# Fitting a minibinder to a strand and helix of a STAS domain

The surface covered by this 70-residue minibinder consisted of an exposed β-strand, the loop after it and an adjacent helix on the target, a STAS domain-containing protein. The strand offered backbone hydrogen bonds, while aliphatic side chains lay between strand and helix. Every structure and every effect on binding described here came from computation rather than experiment.

Target sequence: MPSIATMAETLCALPLDGEIVLDVSALAAPDLSVVQLIHSLRSEATAQGGDVRLSAPAGEALTALLHRGGFTDAMTPDDNAFWFHGVPLQ

Starting binder sequence: SPLNAPPNIIRFRKRAGGRVVDAELVIRPQSRTRVAVTMTTTERGVVRRYLLSAPLTDLAGLARQAAARL

Folding the sequences together gives this model.
């Protein structure tokens, strides 16, 4: 267990033009902890003034996992843009 | 064994203030209740490696550890 998580970066002065592109194509056997980690990375980047997106829409395995976890039941337009690049699941 | 399963890998690139950082997160179960992440970053050819760990109940904390390194 890491003993110290450093919060030394000044949160109010973060770069205005931060972009984060996640490549999730190498998820061999994704589980809900992976989905929650991606969500947490998204939330933390946004809180620091960044912009996070996927390099490609979620693949079949990840999409099935999102559905099983209930993430698709009340998806906002922002969540749809994030996970699926705006393509409706039907 | 679950501890020997193939890892899940997330790669990302961060662009901020003229800086570009590439990162690779190799995500493995550490135990039934914990996740271990090896994060490798590359910036202008300089490679750094970080070992991060958190309980499954605090993956937001793990995300903050990773973000603090970028």
């Amino acid at each position: 267990m890491p003993s110290i998580a450093t919060m030394a970066e000044t949160l109010c002065a973060l770069p205005l033009d931060g972009e984060i592109v996640l490549d999730v194509s190498a998820l061999a056997a994704p589980d809900l902890s992976v989905v929650q980690l991606i969500h947490s990375l998204r939330s933390e980047a946004t809180a620091q003034g960044g912009d996070v997106r996927l390099s490609a829409p979620a693949g079949e395995a990840l999409t099935a996992l999102l559905h099983r976890g209930g993430f698709t039941d009340a998806m906002t337009p922002d969540d749809n843009a994030f996970w699926f690049h705006g393509v409706p699941l039907q | 064994s679950p501890l020997n399963a193939p890892p899940n890998i997330i790669r990302f690139r961060k662009r901020a203030g003229g800086r570009v950082v590439d990162a690779e997160l190799v995500i493995r179960p550490q135990s039934r209740t914990r996740v271990a992440v090896t994060m490798t970053t590359t910036e202008r050819g300089v490679v750094r490696r970080y070992l991060l760990s958190a309980p499954l109940t605090d993956l937001a904390g793990l995300a903050r550890q990773a973000a603090a390194r970028l």

In the starting model, Ile9, Arg11, Arg13 and Arg15 on the binder's first strand paired through their backbones with target Ala26, Asp23, Val21 and Glu19, respectively. The intervening binder side chains, Ile10, Phe12 and Lys14, rested on hydrophobic target residues, and binder Asn8 met the target loop. The binder's helix lay along the target helix from Ser33 to Glu44.

Each round made one replacement in the parent sequence, meaning the best binder up to that point, and was judged against it.

## Round 1: Ser31Asp

Swapped into the parent sequence, Ser31Asp did not alter predicted binding. Neither serine nor aspartate made a lasting target contact from this site on the binder's second strand. The pose shifted, bringing binder Pro6 against target Ala28 and binder Ile27 against target Val34, but the replacement was not kept.

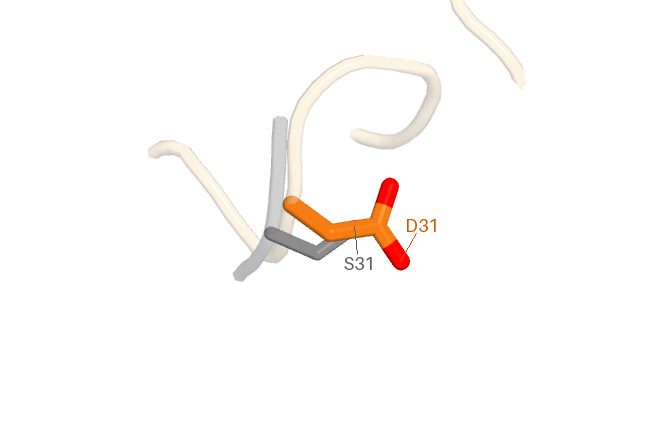
Ser31Asp, with the old side chain gray and the new one orange; target residues, blue in the close-ups, are too distant to appear here. These views use one predicted model apiece and draw its polar contacts as dashes; the description keeps to bonds found in a majority of the models.

## Round 2: Val37Met

Adding Val37Met to the binder was expected to make binding no different. Valine on the third strand only grazed target Leu37, whereas the longer methionine packed against it. The pose again shifted and binder Pro6 met target Ala28, but the added contact brought no clear benefit, so valine stayed.

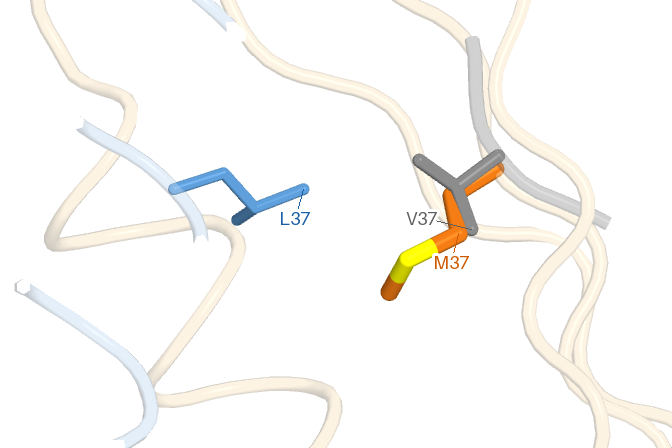
Binder Val37Met beside target Leu37.

## Round 3: Arg11Gln

The Arg11Gln variant was predicted to bind about as well as the parent sequence. This first-strand position held target Asp23 through a main-chain hydrogen bond, which glutamine also made. The backbone bond from binder Ile9 to target Ala26 disappeared at no evident cost, and the parent sequence stood.

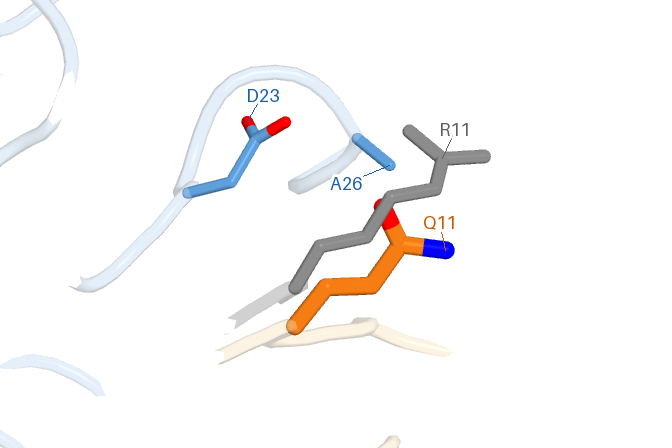
Arg11Gln with target Asp23 and Ala26.

## Round 4: Arg11Lys

Our model estimated that Arg11Lys did not change binding. Lysine preserved both the positive charge and the backbone bond to target Asp23. Taken with glutamine, this suggested that the main chain did the work here, regardless of charge. Arginine was retained.

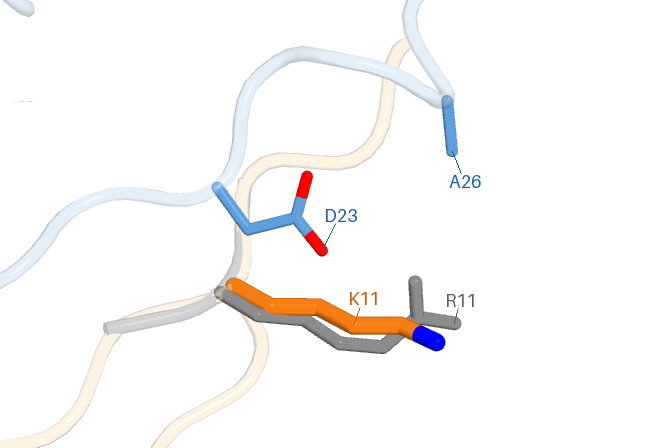
Arg11Lys with target Asp23 and Ala26.

## Round 5: Ile9Trp

Our model suggested that Ile9Trp hindered recognition of the target. Isoleucine on the first strand had both packed against target Ala26 and paired with its backbone. With tryptophan, the binder could not be placed reliably, leaving no new contacts to interpret. The bulky indole may have disturbed the strand pairing, and the replacement was dropped.

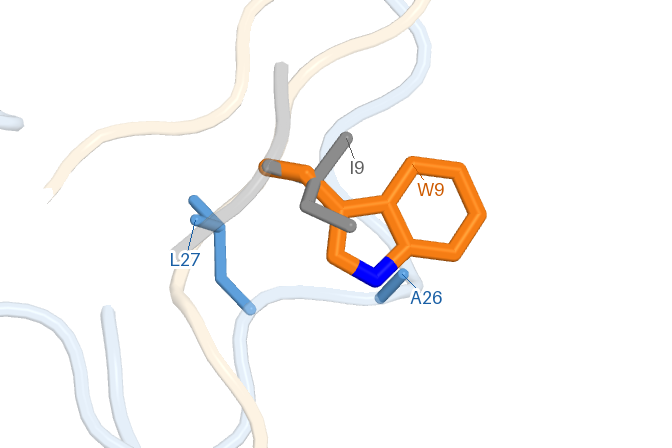
Ile9Trp near target Ala26 and Leu27.

## Round 6: Ala63Leu

Introduced into the parent sequence, Ala63Leu impaired predicted binding. Alanine on the binder helix had sat against target Ser40 and Leu41, but the leucine variant gave no trustworthy arrangement of the complex. The helices probably approached too closely here to admit a much larger side chain, and alanine stayed.

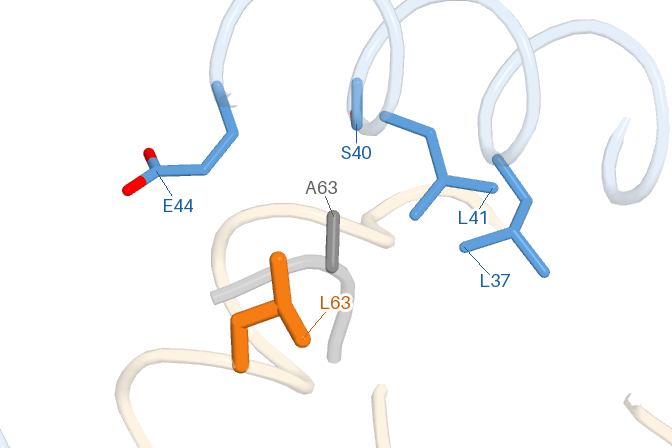
Ala63Leu laid onto the parent sequence's pose, with target Leu37, Ser40, Leu41 and Glu44.

## Round 7: Ala66Ile

Adding Ala66Ile was expected to make binding much tighter. Alanine, one helical turn beyond binder position 63, had scarcely reached target Leu41, whereas isoleucine packed against both Leu37 and Leu41 of the target. Its branched hydrocarbon plausibly filled a gap over these leucines and shielded them from water. Farther away, binder Pro6 gained packing with target Ala28, and binder Asn8 with target Ala29. This variant became the parent sequence.

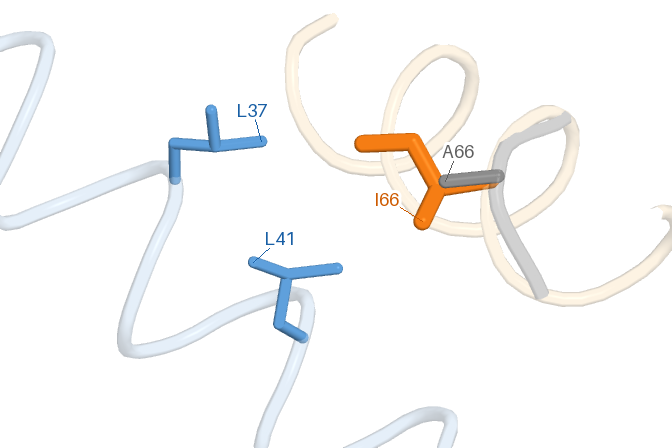
Ala66Ile with target Leu37 and Leu41.

## Round 8: Ala67Leu

The Ala67Leu variant was predicted to bind the target better. Alanine at this next helix position had made no persistent contact, but leucine reached target Leu41, Glu44 and Ala45. It seemed to extend the hydrophobic patch along the target helix, where even a glutamate offers methylene groups to pack against. Leu67 was carried forward with Ile66.

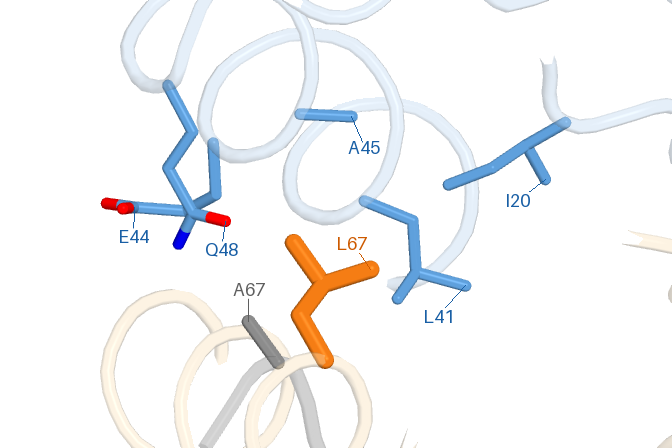
Ala67Leu among target Ile20, Leu41, Glu44, Ala45 and Gln48.

## Round 9: Ala16His

By our model's estimate, Ala16His left binding essentially unchanged. Alanine, at the far end of the first strand, had only brushed target Asp17 and Gly18. Histidine packed against that aspartate and hydrogen-bonded to its backbone, but at the rim of an interface such a bond may do little more than replace one to water. It was not adopted.

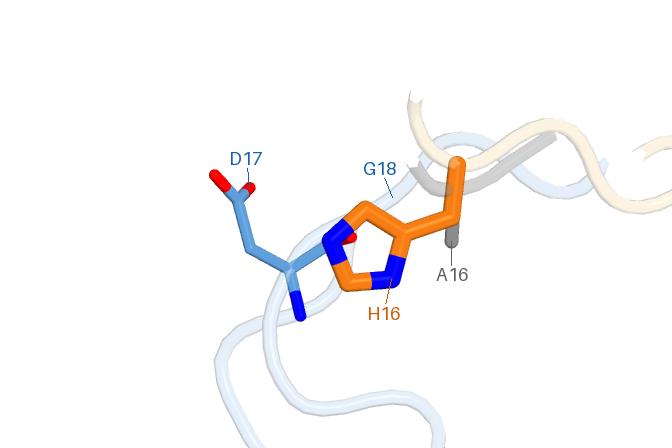
Ala16His beside target Asp17 and Gly18.

## Round 10: Arg11Phe

Our model suggested that Arg11Phe did not affect recognition of the target. The backbone bond to target Asp23 survived once more. Binder Ile10 gained contact with target Leu27, while binder Asn8 lost its bond to target Ala28 and its packing with Ala29, and binder Ile9 lost its bond to target Ala26. These changes may have offset one another, and arginine remained.

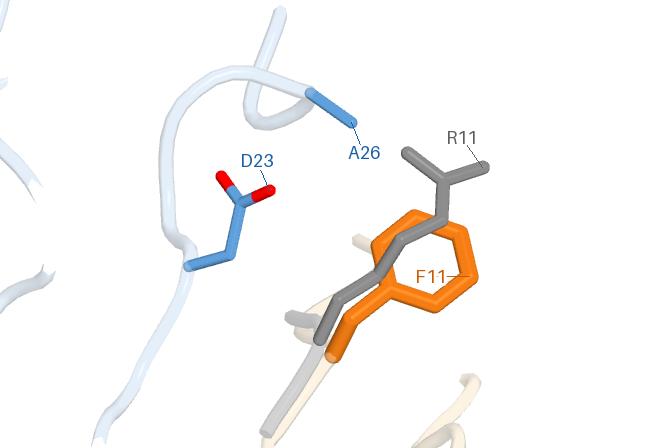
Arg11Phe with target Asp23 and Ala26.

## Round 11: Arg64Gln

Placed in the parent sequence, Arg64Gln did not alter computed binding. Arginine on the binder helix had packed against target Glu44 and formed a salt bridge with it. Glutamine kept the packing and made a hydrogen bond instead, so a neutral polar partner apparently served as well as a charged one. The parent sequence was unchanged.

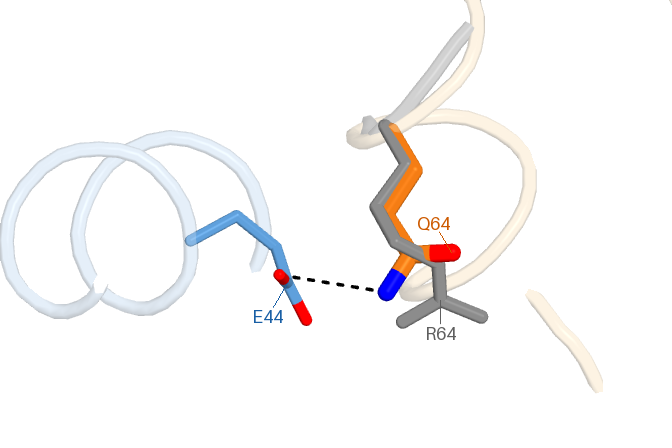
Arg64Gln opposite target Glu44.

## Round 12: Phe12Ile

With Phe12Ile added, the binder was expected to bind more tightly. Phenylalanine, in the middle of the first strand, had touched target Ile20 and Leu22, while isoleucine retained only Leu22. The contacts therefore did not explain the gain. A β-branched residue may have favored the strand conformation, or fitted more comfortably than the ring. Ile12 joined the parent sequence.

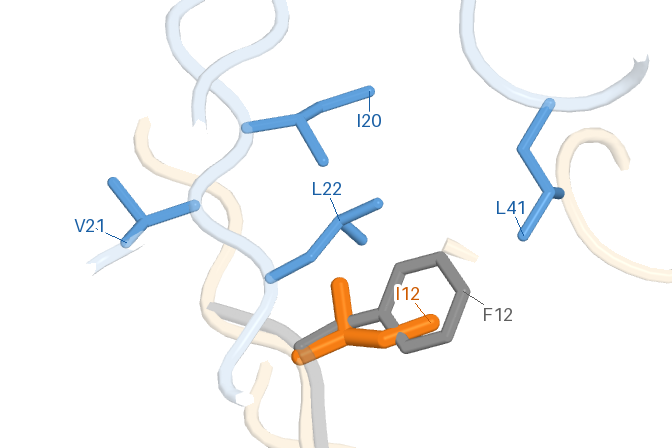
Phe12Ile with target Ile20, Val21, Leu22 and Leu41.

## Round 13: Ile10Met

The Ile10Met variant was modelled as binding about equally well. Methionine kept this first-strand position's contacts with target Val24 and Ile38 and also reached Leu22. Meanwhile, binder Asn8 lost its packing with target Val34, as did binder Ile27 with target Leu37. Packing seemed to have been merely redistributed, and isoleucine stayed.

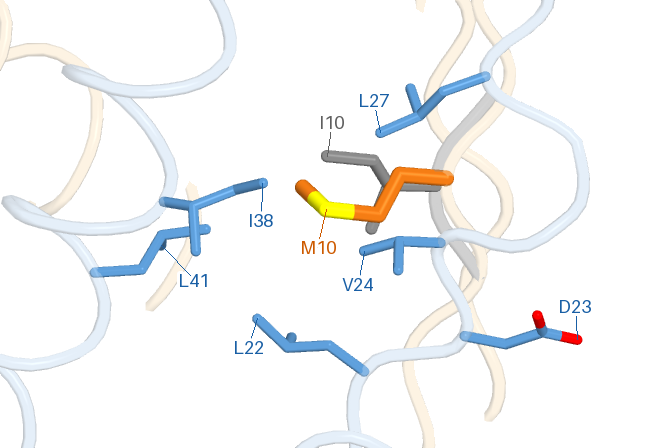
Ile10Met among target Leu22, Asp23, Val24, Leu27, Ile38 and Leu41.

## Round 14: Ala16Phe

Our model estimated that Ala16Phe made no real difference to binding. The ring lay against target Leu16, Asp17 and Gly18, where alanine had made only glancing contact. As with histidine, covering more of this edge of the site appeared to be worth little, and the replacement was set aside.

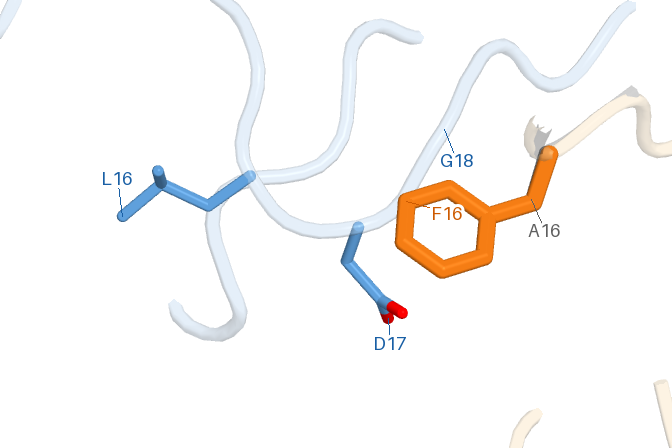
Binder Ala16Phe beside target Leu16, Asp17 and Gly18.

## Round 15: Leu59Gly

The model indicated that Leu59Gly left recognition of the target much the same. Leucine, early in the binder helix, had rested on target Ser33 and Gln36, while glycine only skimmed target Ser40. Losing a whole side chain so cheaply suggested that its packing on these polar residues had contributed little. Leucine nevertheless stayed, since glycine offered no gain.

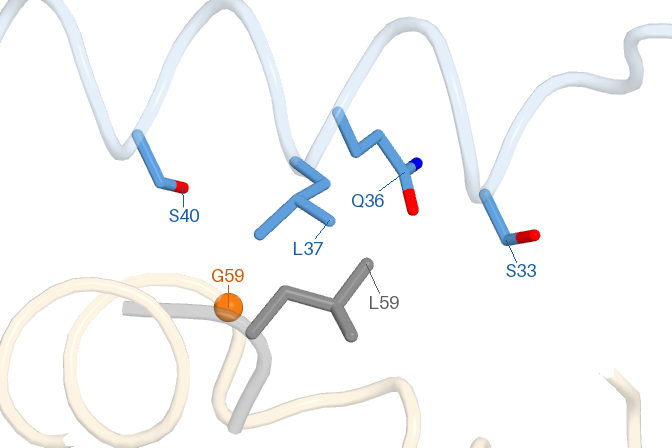
Leu59Gly with target Ser33, Gln36, Leu37 and Ser40.

## Round 16: Lys14Arg

Swapped into the parent sequence, Lys14Arg had no clear effect on predicted binding. Arginine kept lysine's contact from the first strand to target Ile20, reached target Leu16, and formed a salt bridge with target Asp17 and a hydrogen bond to its backbone. Binder Ala16 also settled against that aspartate, while binder Leu59 left target Ser33. The cost of desolvating and ordering the charged groups may have cancelled their attraction. Lysine was retained.

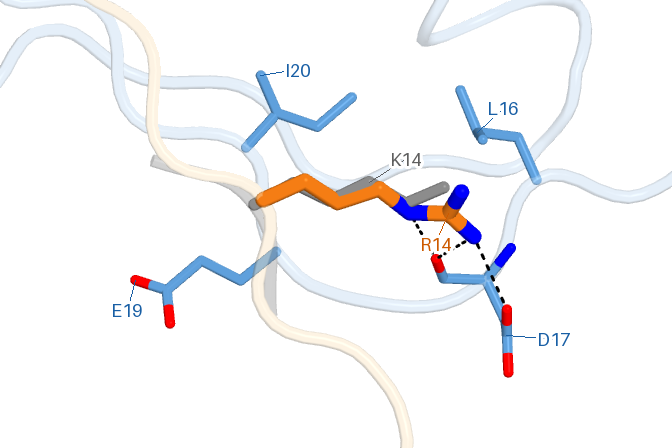
Lys14Arg with target Leu16, Asp17, Glu19 and Ile20.

## Round 17: Asn8Met

Adding Asn8Met was expected to leave binding about where it was. Asparagine, at the start of the first strand, had bonded to the backbone of target Ala28 and Ala29 and packed against target Leu27, Ala29 and Val34. Methionine relied on packing alone, against target Leu27, Pro30, Asp31 and Val34. Binder Pro6 lost contact with target Ala28, and binder Ile9 lost both its bond and its packing with target Ala26. The new packing may have compensated, but it was not carried forward.

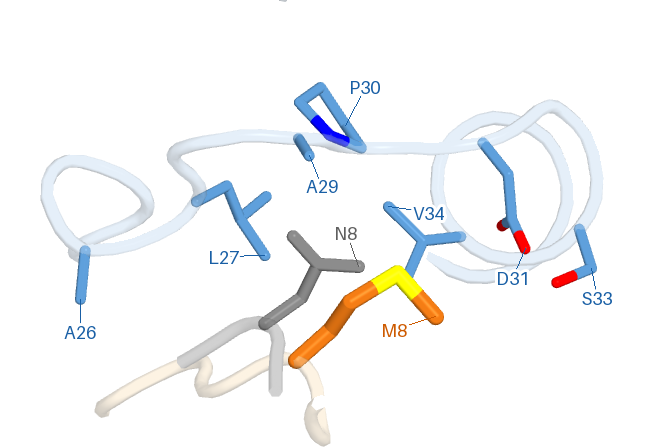
Asn8Met among target Ala26, Leu27, Ala29, Pro30, Asp31, Ser33 and Val34.

## Round 18: Leu59Gln

The Leu59Gln variant was predicted to bind about as well as the parent sequence. Glutamine kept the helix's contact with target Gln36 but not Ser33, and binder Ile27 came away from target Leu37. Like glycine, it suggested that this position did not need a hydrophobic side chain. Leucine remained.

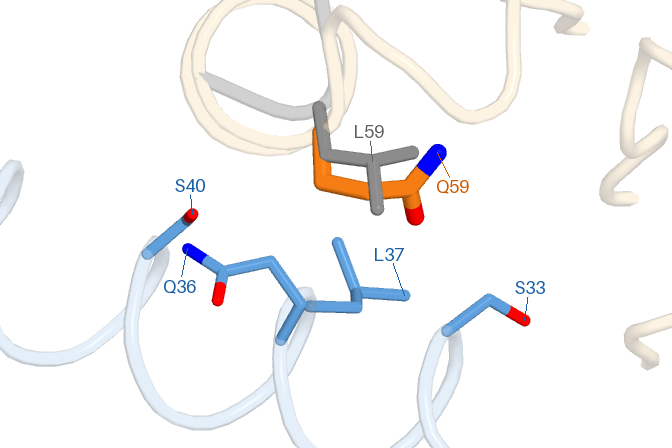
Leu59Gln with target Ser33, Gln36, Leu37 and Ser40.

## Round 19: Asn8Asp

Our model estimated that Asn8Asp did not appreciably change binding. Aspartate, which lacks asparagine's side-chain hydrogen-bond donor, kept only the packing against target Leu27. Together with methionine, this implied that the hydrogen bonds to the target loop were dispensable. Asparagine stayed.

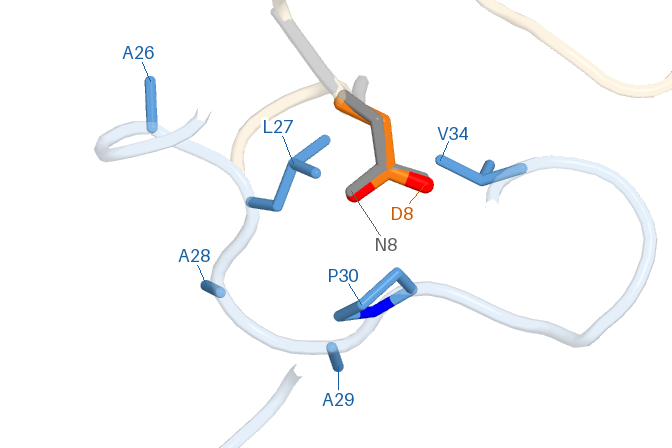
Asn8Asp with target Ala26, Leu27, Ala28, Ala29, Pro30 and Val34.

## Ala66Ile, Ala67Leu and Phe12Ile together

The best design in the series carried Ala66Ile, Ala67Leu and Phe12Ile. It was predicted to bind far better than the starting binder, and its interface was modelled with confidence.

Final binder sequence: SPLNAPPNIIRIRKRAGGRVVDAELVIRPQSRTRVAVTMTTTERGVVRRYLLSAPLTDLAGLARQILARL

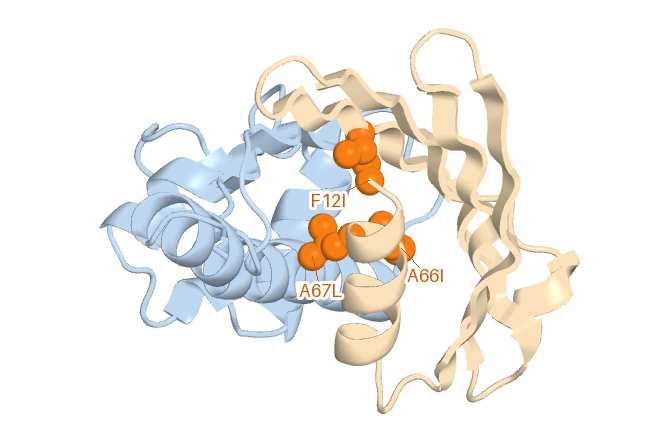
The whole final complex, with the target pale blue, the binder pale orange and the side chains changed by Phe12Ile, Ala66Ile and Ala67Leu as orange spheres.

The predictions favored a binder that paired a strand with the target from Glu19 to Ala26 and covered target Leu37 and Leu41 with aliphatic side chains. On the binder helix, isoleucine at position 66 gave the largest predicted gain and leucine at 67 added to it, alongside Leu62 and a small alanine at 63. On the binder strand, isoleucine was preferred to phenylalanine at 12, while either isoleucine or methionine served at 10.

The replacements to avoid were tryptophan at binder position 9 and leucine at 63, both of which added bulk where the existing residue already packed against the target. Binder positions 8, 11, 14, 16, 31, 37, 59 and 64 tolerated everything tried without clear benefit, even when hydrogen bonds or a salt bridge were added. Above all, the predictions favored keeping the strand paired, keeping position 63 small, and placing branched hydrophobic side chains where the binder helix had fallen short of the target's leucines.